# A minibinder along the strand edge of YigI

The surface covered on YigI, a bacterial medium/long-chain acyl-CoA thioesterase, centred on an exposed β-strand edge, with a helix on one side and further strands and loops on the other. The binder was a 70-residue miniprotein with three helices and two strands. All structures and binding effects described here were computed, not measured.

Target sequence: MDVGIVLKGCGPGWCETTLALQPRHLQQDAVVHAGVLGTMADHTAGGAGMTLMGAQEYVLTVEYKINLLRPATGSALFCRAEVLKPGSAVTVCESMVYAGSDAGGKLVAKATVTLAVMKKTG

Starting binder: MNMIEELMAMSNEEIAQGFKEAIGDEGADVEVVKKEQVTNEDGDPSVSITVRKPQTPEQKEFLKKYLKNQ

Computed backbone of the complex, before any changes:
Amino acid sequence: MDVGIVLKGCGPGWCETTLALQPRHLQQDAVVHAGVLGTMADHTAGGAGMTLMGAQEYVLTVEYKINLLRPATGSALFCRAEVLKPGSAVTVCESMVYAGSDAGGKLVAKATVTLAVMKKTG
Amino acid sequence: MNMIEELMAMSNEEIAQGFKEAIGDEGADVEVVKKEQVTNEDGDPSVSITVRKPQTPEQKEFLKKYLKNQ
């Protein structure tokens, strides 16, 4: 099943995504599952990291630490990720997840995402 | 029960299963390494969850080298 995360835009060291909330994303009381928030934060951070990779490089997430700040509700989520620390082996990003369609909404989650910088073979 | 109380009452394995159920096939197996109640910058309580993604043997070897070289 596709979570439904959609690229809104990206540039050097950043990426933004949106998610139109569906019933499958919600737990009881119409609150968004923590796993959805985590997946959105992780995906968006990967996008931000990729904007700084060379042609023979790609990133894979090792781990992330997510702080669940407020219950997430509404019809959409917006996430912006930025690279905090680029590196030849590891790149660290921060993802900010908002309830709503842009960063004007309530900040509901914040994650630090550790990406391994991998090299393509051949 | 509020979000913090609910999350703190669950085991790490239960939280990881919830992640998988919430995201389906794209949610692939994840490991919840740590869960703790923390204080936000504004003084309010929240929950911090550390999640590790599944790794291939090549990725595991890469990470061992990285950790040794820190």

At the outset, the binder's second strand paired with that edge, Val47, Ile49 and Val51 making backbone hydrogen bonds to target Leu68, Ile66 and Tyr64. Phe19 and Ile23 of its second helix rested on the target helix, while Gln59 of its third lay against target Leu60.

Each trial mutated the working design, meaning the best binder so far, and only predicted improvements were carried forward. Residues belong to the binder unless marked as the target's.

## The loops and the third helix

In trial 1, the binder with Glu41Asp was predicted to be comparable to the starting design. Glu41, in a loop, had formed a salt bridge with target Lys110, whereas the shorter aspartate found no lasting partner. That bridge apparently contributed little, as is common for charge pairs exposed to water. Glu41 stayed.

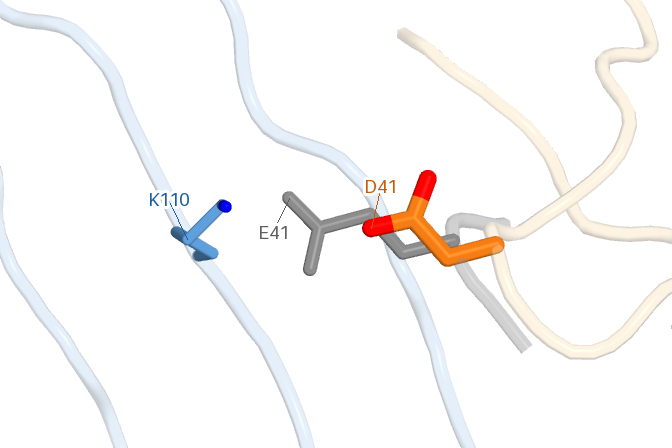
Glu41Asp beside target Lys110, with the old side chain in gray, the new one in orange and the target in blue. These views use one predicted model apiece and draw its polar contacts as dashes; some don't hold up in repeat predictions, and the text doesn't count them.

With Asp25Leu/Gln55Ile/Gln59Leu, in trial 2, the binder was modelled as binding less tightly. Loop residue 55 lost its hydrogen bond to the backbone of target Thr61, and Leu59 only skimmed the surface where Gln59 had rested on target Leu60. Position 25 grazed target Met1 either way. Although Glu58 gained contacts with target Tyr58 and Met118, the hydrophobic replacements seemed to fit less well than the glutamines. No single mutation could be blamed.

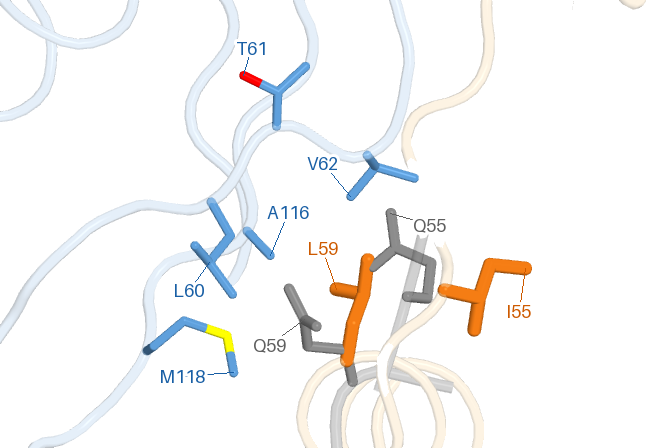
Gln59Leu and Gln55Ile with target Leu60, Thr61, Val62, Ala116 and Met118.

Under Lys53Leu/Phe62Val/Lys68Glu, in trial 3, the computed interaction was favoured, and this became the working design. Leu53 gave up the lysine's salt bridge to target Asp42 but added packing against target Tyr64, keeping both the contact with target Thr61 and the backbone bond to target Val62. In the third helix, the binder's smaller Val62 still reached target Ala89 but no longer target Ala116, and position 68 remained off the interface. Leucine beside an aromatic ring may have avoided the cost of stripping water from a charge, though its effect was not isolated.

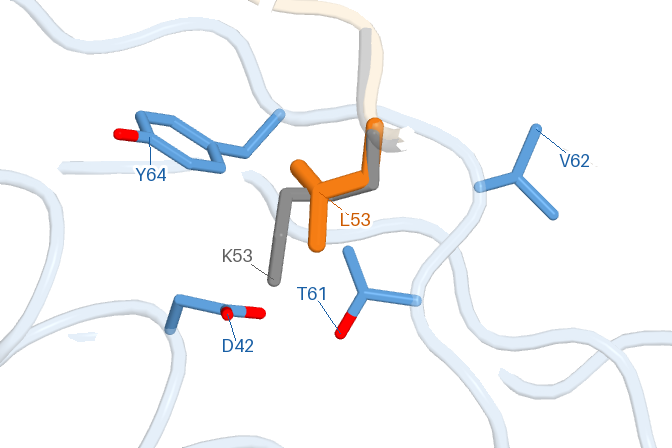
Lys53Leu among target Asp42, Thr61, Val62 and Tyr64.

Between the working design and the Glu26Ile/Glu36Leu/Gln55Arg variant of trial 4, the better predicted binder was the working design. Positions 26 and 36 had no settled contacts before or after. Arg55 formed a salt bridge with target Glu63, where glutamine had only brushed target Val62, but Ser48 lost its hydrogen bond to target Asn67. The new charge pair evidently did not make up for the accompanying changes.

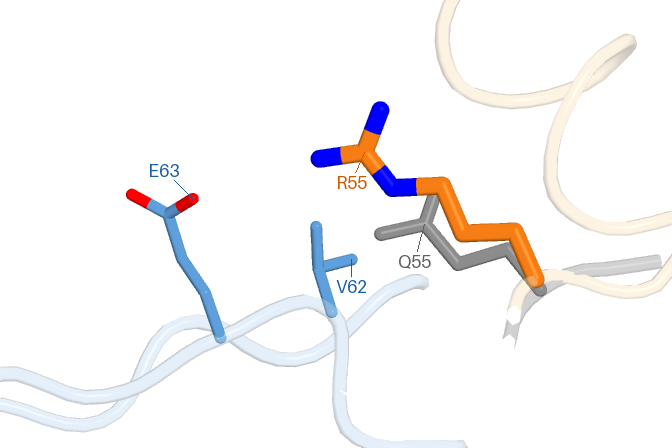
Gln55Arg near target Val62 and Glu63.

The complex bearing Gln59Gly, in trial 5, was expected to be looser. Gln59 had packed against target Leu60 and Met118 and hydrogen-bonded to the backbone of target Thr61. Glycine kept only a glancing contact with target Met118, and Leu53 came off target Tyr64, although Gln55 took over the hydrogen bond. Both the missing side chain and glycine's tendency to destabilize helices could have contributed.

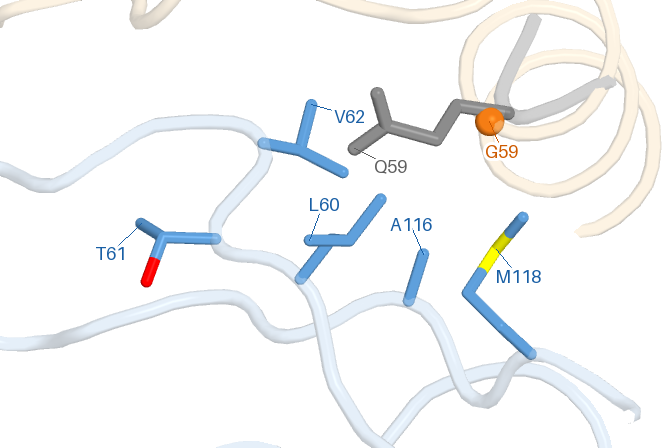
Gln59Gly with target Leu60, Thr61, Val62, Ala116 and Met118.

## The strands and their surroundings

In trial 6, Ile49Phe gave a weaker predicted binder. This strand position kept its backbone bond to target Ile66 and its packing against target Leu68, and the ring added packing against target Ile66. However, Met3 parted from target Leu68 and Ser46 from target Leu69, suggesting that the extra bulk displaced its neighbours.

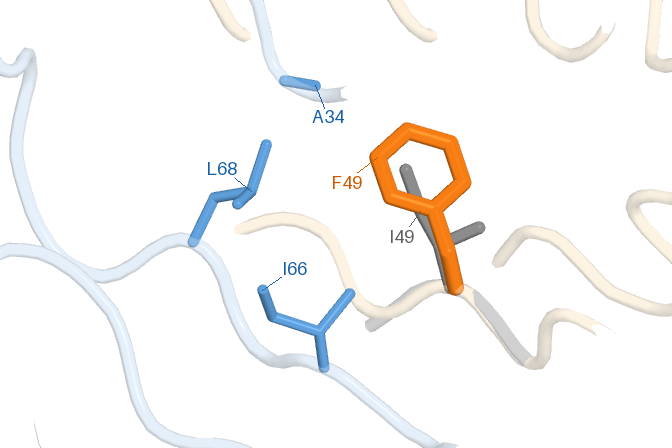
Ile49Phe beside target Ala34, Ile66 and Leu68.

With Glu26Ile alone, in trial 7, the binder was computed to bind about as tightly, and Glu26 was retained. The glutamate had no stable contact in the working design, and isoleucine merely grazed target Met1. A hydrophobic side chain in this loop apparently found little to bury itself against.

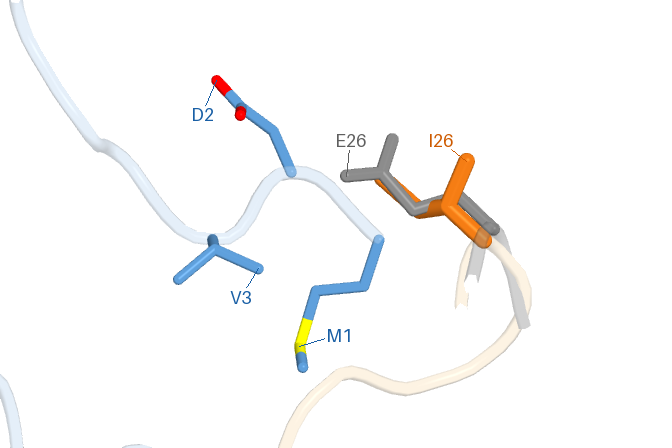
Glu26Ile near target Met1, Asp2 and Val3.

Under Ser46Ala, in trial 8, binding was predicted to be favoured, and the mutation was kept. Both side chains lay against target Leu69, but alanine's methyl group plausibly suited that nonpolar partner better than serine's hydroxyl. Farther along the chain, Thr50 and Arg52 settled against target Glu63 and Pro54 against target Val62, while Ile49 left target Leu68 and binder Val62 left target Ala89. Removing one oxygen seemed to reseat the strand.

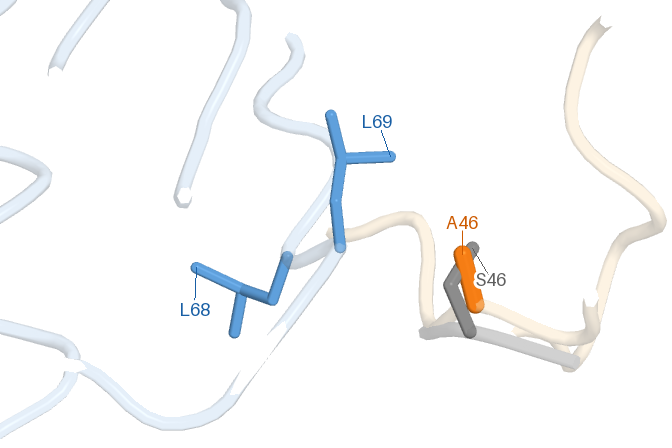
Ser46Ala beside target Leu68 and Leu69.

Trial 9 set Glu6Ala/Val51Ala/Leu67Phe against this new working design, and the prediction preferred the working design. Ala51 preserved the backbone bond and packing with target Tyr64, though with less side chain to cover the ring. Positions 6 and 67 lost faint contacts with target Gln27 and Glu63, respectively. Thr50 also slipped off target Glu63, and Pro54 and Gln59 off target Val62. Thinner packing around the strand was a possible cause, but the mutations were not tested separately.

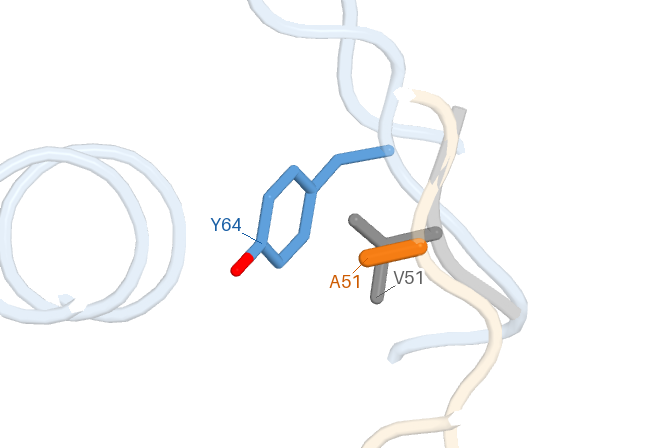
Val51Ala next to target Tyr64.

The complex bearing Glu31Thr/Val38Ile/Glu41Phe, in trial 10, was predicted to be tighter, and all three mutations were carried forward. On the first strand, Ile38 reached target Asn67, which the shorter valine had not, and elsewhere Glu6 gained a hydrogen bond to target Gln27. Neither Thr31 nor Phe41 held a steady contact, so the salt bridge to target Lys110 again looked dispensable. Isoleucine's added reach was the most visible explanation, although the credit belonged to the set.

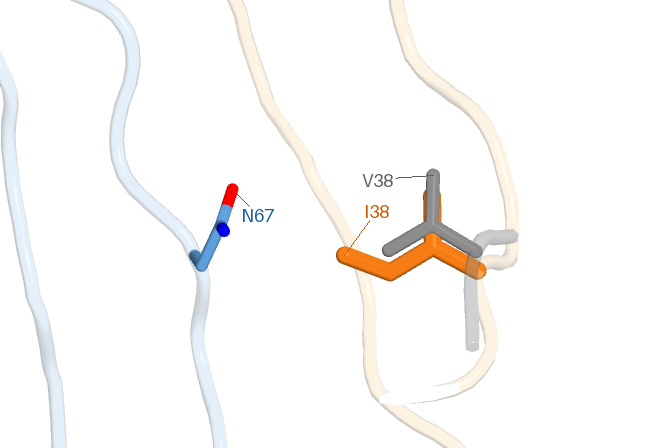
Val38Ile next to target Asn67.

## The flanking helices and the strand between them

In trial 11, the binder with Glu21Lys/Phe41Asp/Gln55Lys was predicted to be weaker than the working design. Neither lysine engaged the target, while Asp41 made a salt bridge with target Arg70 and Asn40 bonded to the backbone of target Leu69. Meanwhile Met3 lost its packing against target Leu68, and Leu53 against target Val62 and Glu63. The polar gains may have been worth less than the packing surrendered.

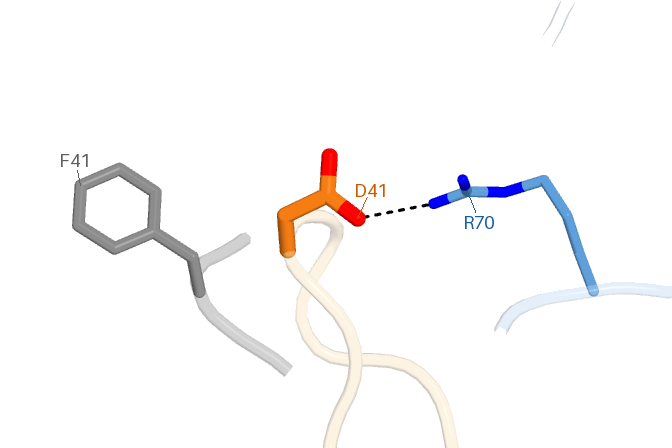
Phe41Asp beside target Arg70.

With Phe19Ala/Ala22Gln/Ile23Met, in trial 12, the binder was modelled as binding far less tightly. Phe19 had spanned target Ala34, Gly35 and Tyr64; of these, alanine kept only the glycine, adding a backbone hydrogen bond to target Thr39. Position 22 moved from target Gly35 and Val36 to target Arg24 and His33, and Met23 extended beyond target Thr39 to target Ile5 and Val36. The whole binder shifted, pulling Met3, Ile38 and Thr50 away from former partners. Removing a large ring while enlarging its neighbours probably spoiled the second helix's fit.

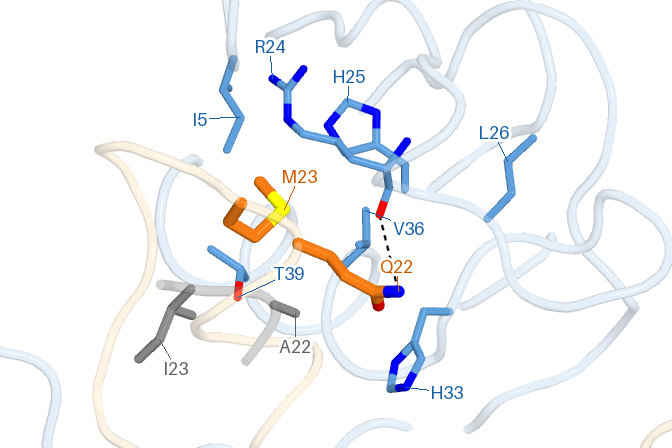
Ala22Gln and Ile23Met with target residues including Ile5, Arg24, His33, Val36 and Thr39.

Under Glu21Lys/Phe41Asp/Gln59Gly, in trial 13, the computed interaction was disfavoured. Lys21 stayed clear of the target, and Asp41 again paired with target Arg70. Gln59 had nestled among target Leu60, Val62 and Met118, whereas glycine scarcely reached the last two, and Met3, Thr50 and Arg52 also lost packing. This agreed with the cost of Gln59Gly alone.

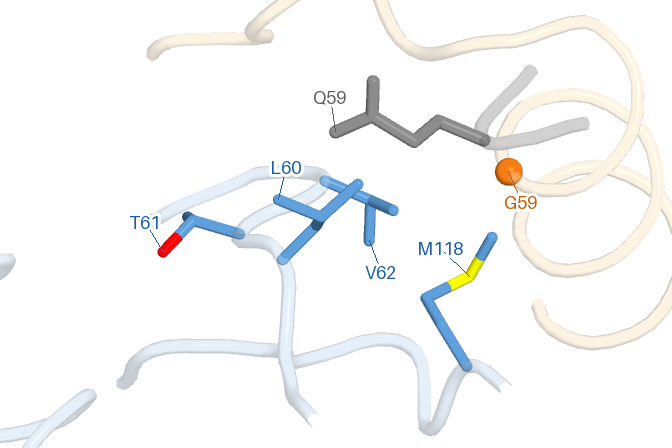
Gln59Gly with target Leu60, Thr61, Val62 and Met118.

Of the working design and the Glu21Lys/Gln55Lys/Gln59Gly variant in trial 14, the former was the better predicted binder. Lys21 again made no contact, but Lys55 now lay against target Leu60. Gly59 only brushed the patch that glutamine had covered, and Leu53 lost packing against target Val62. A neighbour touching part of that patch apparently could not stand in for Gln59.

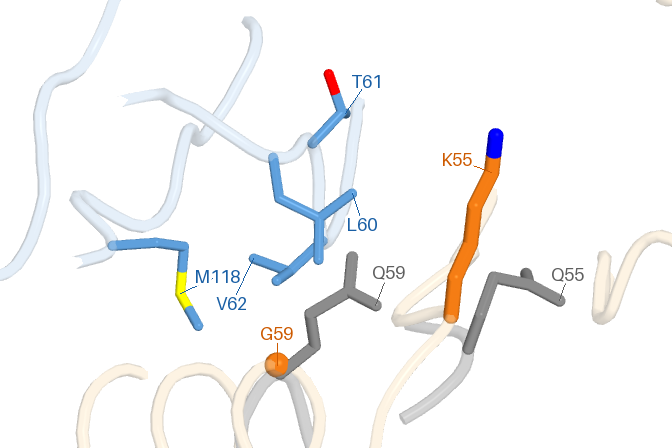
Gln59Gly and Gln55Lys with target Leu60, Thr61, Val62 and Met118.

The complex bearing Thr50Ile, in trial 15, was expected to be looser. Threonine had rested on target Glu63, whereas isoleucine leaned on target Lys65. Arg52 and Leu53 also lost packing against target Glu63, despite some gains along the second helix. Both threonine and isoleucine suit strands, so the likelier inference was that a smaller, polar side chain fitted better beside these charged target residues.

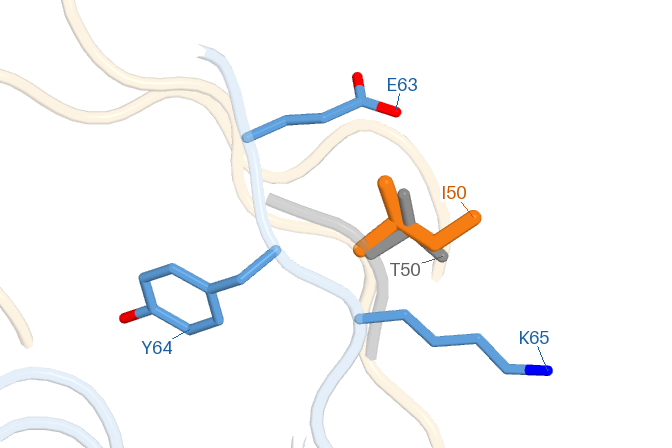
Thr50Ile beside target Glu63, Tyr64 and Lys65.

In trial 16, Phe19Tyr/Ala22Ser/Pro54Ile gave a far weaker predicted binder. Tyr19 kept target Gly35 but lost target Ala34 and Tyr64, and Ser22 held only target Val36. Ile54 touched target Val62 as proline had, though Thr50 and Leu53 lost packing. The new hydroxyls may have been unwelcome on a close-fitting nonpolar surface, and losing proline may have slackened the loop; the trial could not separate these effects.

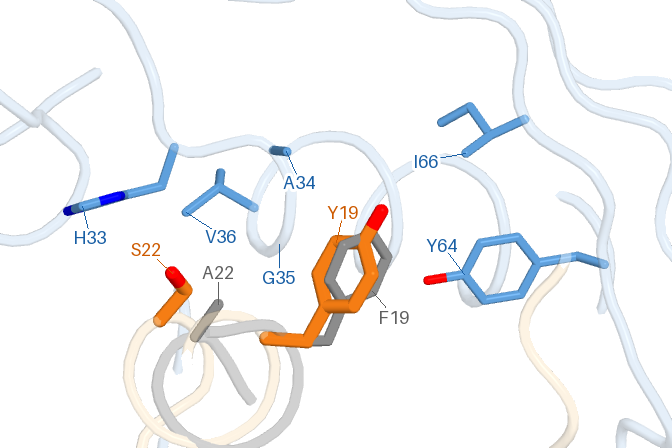
Phe19Tyr and Ala22Ser with target His33, Ala34, Gly35, Val36, Tyr64 and Ile66.

With Leu67Val, in trial 17, the binder was computed to bind less tightly. Leu67 had only grazed target Glu63, and valine made no lasting contact. Leu53 lost packing against target Val62, while Gln59 gained a hydrogen bond to the backbone of target Thr61. These contacts did not clearly explain the result, though valine's lower preference for helices might have mattered.

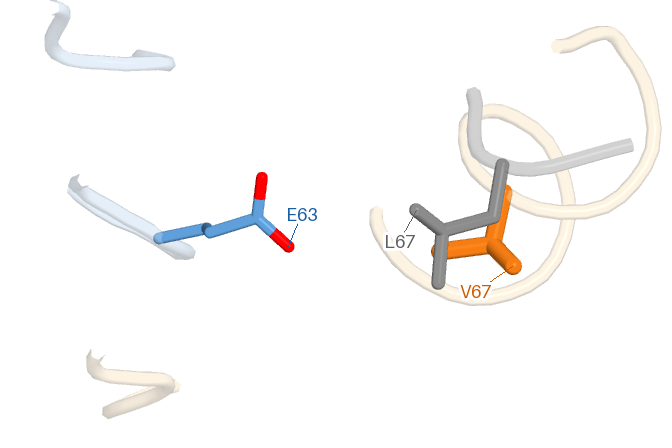
Leu67Val near target Glu63.

## The whole interface

The best design came from trial 10 and carried Glu31Thr/Val38Ile/Glu41Phe/Ser46Ala/Lys53Leu/Phe62Val/Lys68Glu. It was predicted to bind far better than the starting design, with a confidently modelled interface.

Final binder: MNMIEELMAMSNEEIAQGFKEAIGDEGADVTVVKKEQITNFDGDPAVSITVRLPQTPEQKEVLKKYLENQ

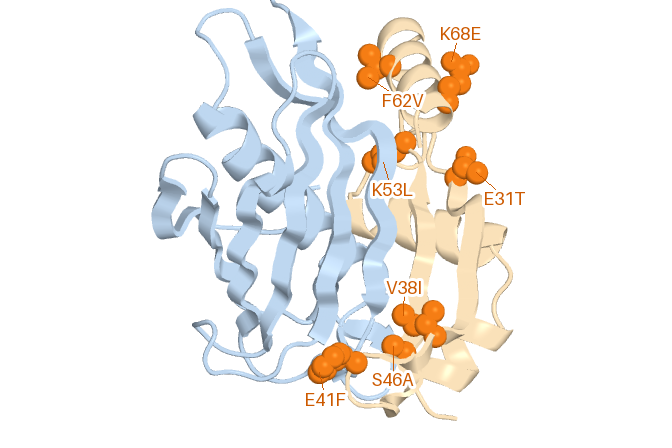
The final complex, with the target in pale blue, the binder in pale orange and the side chains that differ from the start as orange spheres.

The predictions favoured a binder whose residues 47, 49, 51 and 53 paired their backbones with the target's strand edge. Along that stretch they preferred alanine to serine at 46, against target Leu69, isoleucine to a bulky ring at 49, and threonine to isoleucine at 50. Aliphatic side chains at 51 and 53 against target Tyr64, and at 38 against target Asn67, were supported only by combined mutations.

On the flanks, the predictions favoured glutamine at 59, covering target Leu60, Val62 and Met118, and leucine over valine at 67. They also favoured keeping the nonpolar face of Phe19, Ala22 and Ile23 against the target helix, since both of the largest predicted losses involved changes there. They argued against glycine at 59 and against giving up close packing for salt bridges at the rim of the interface.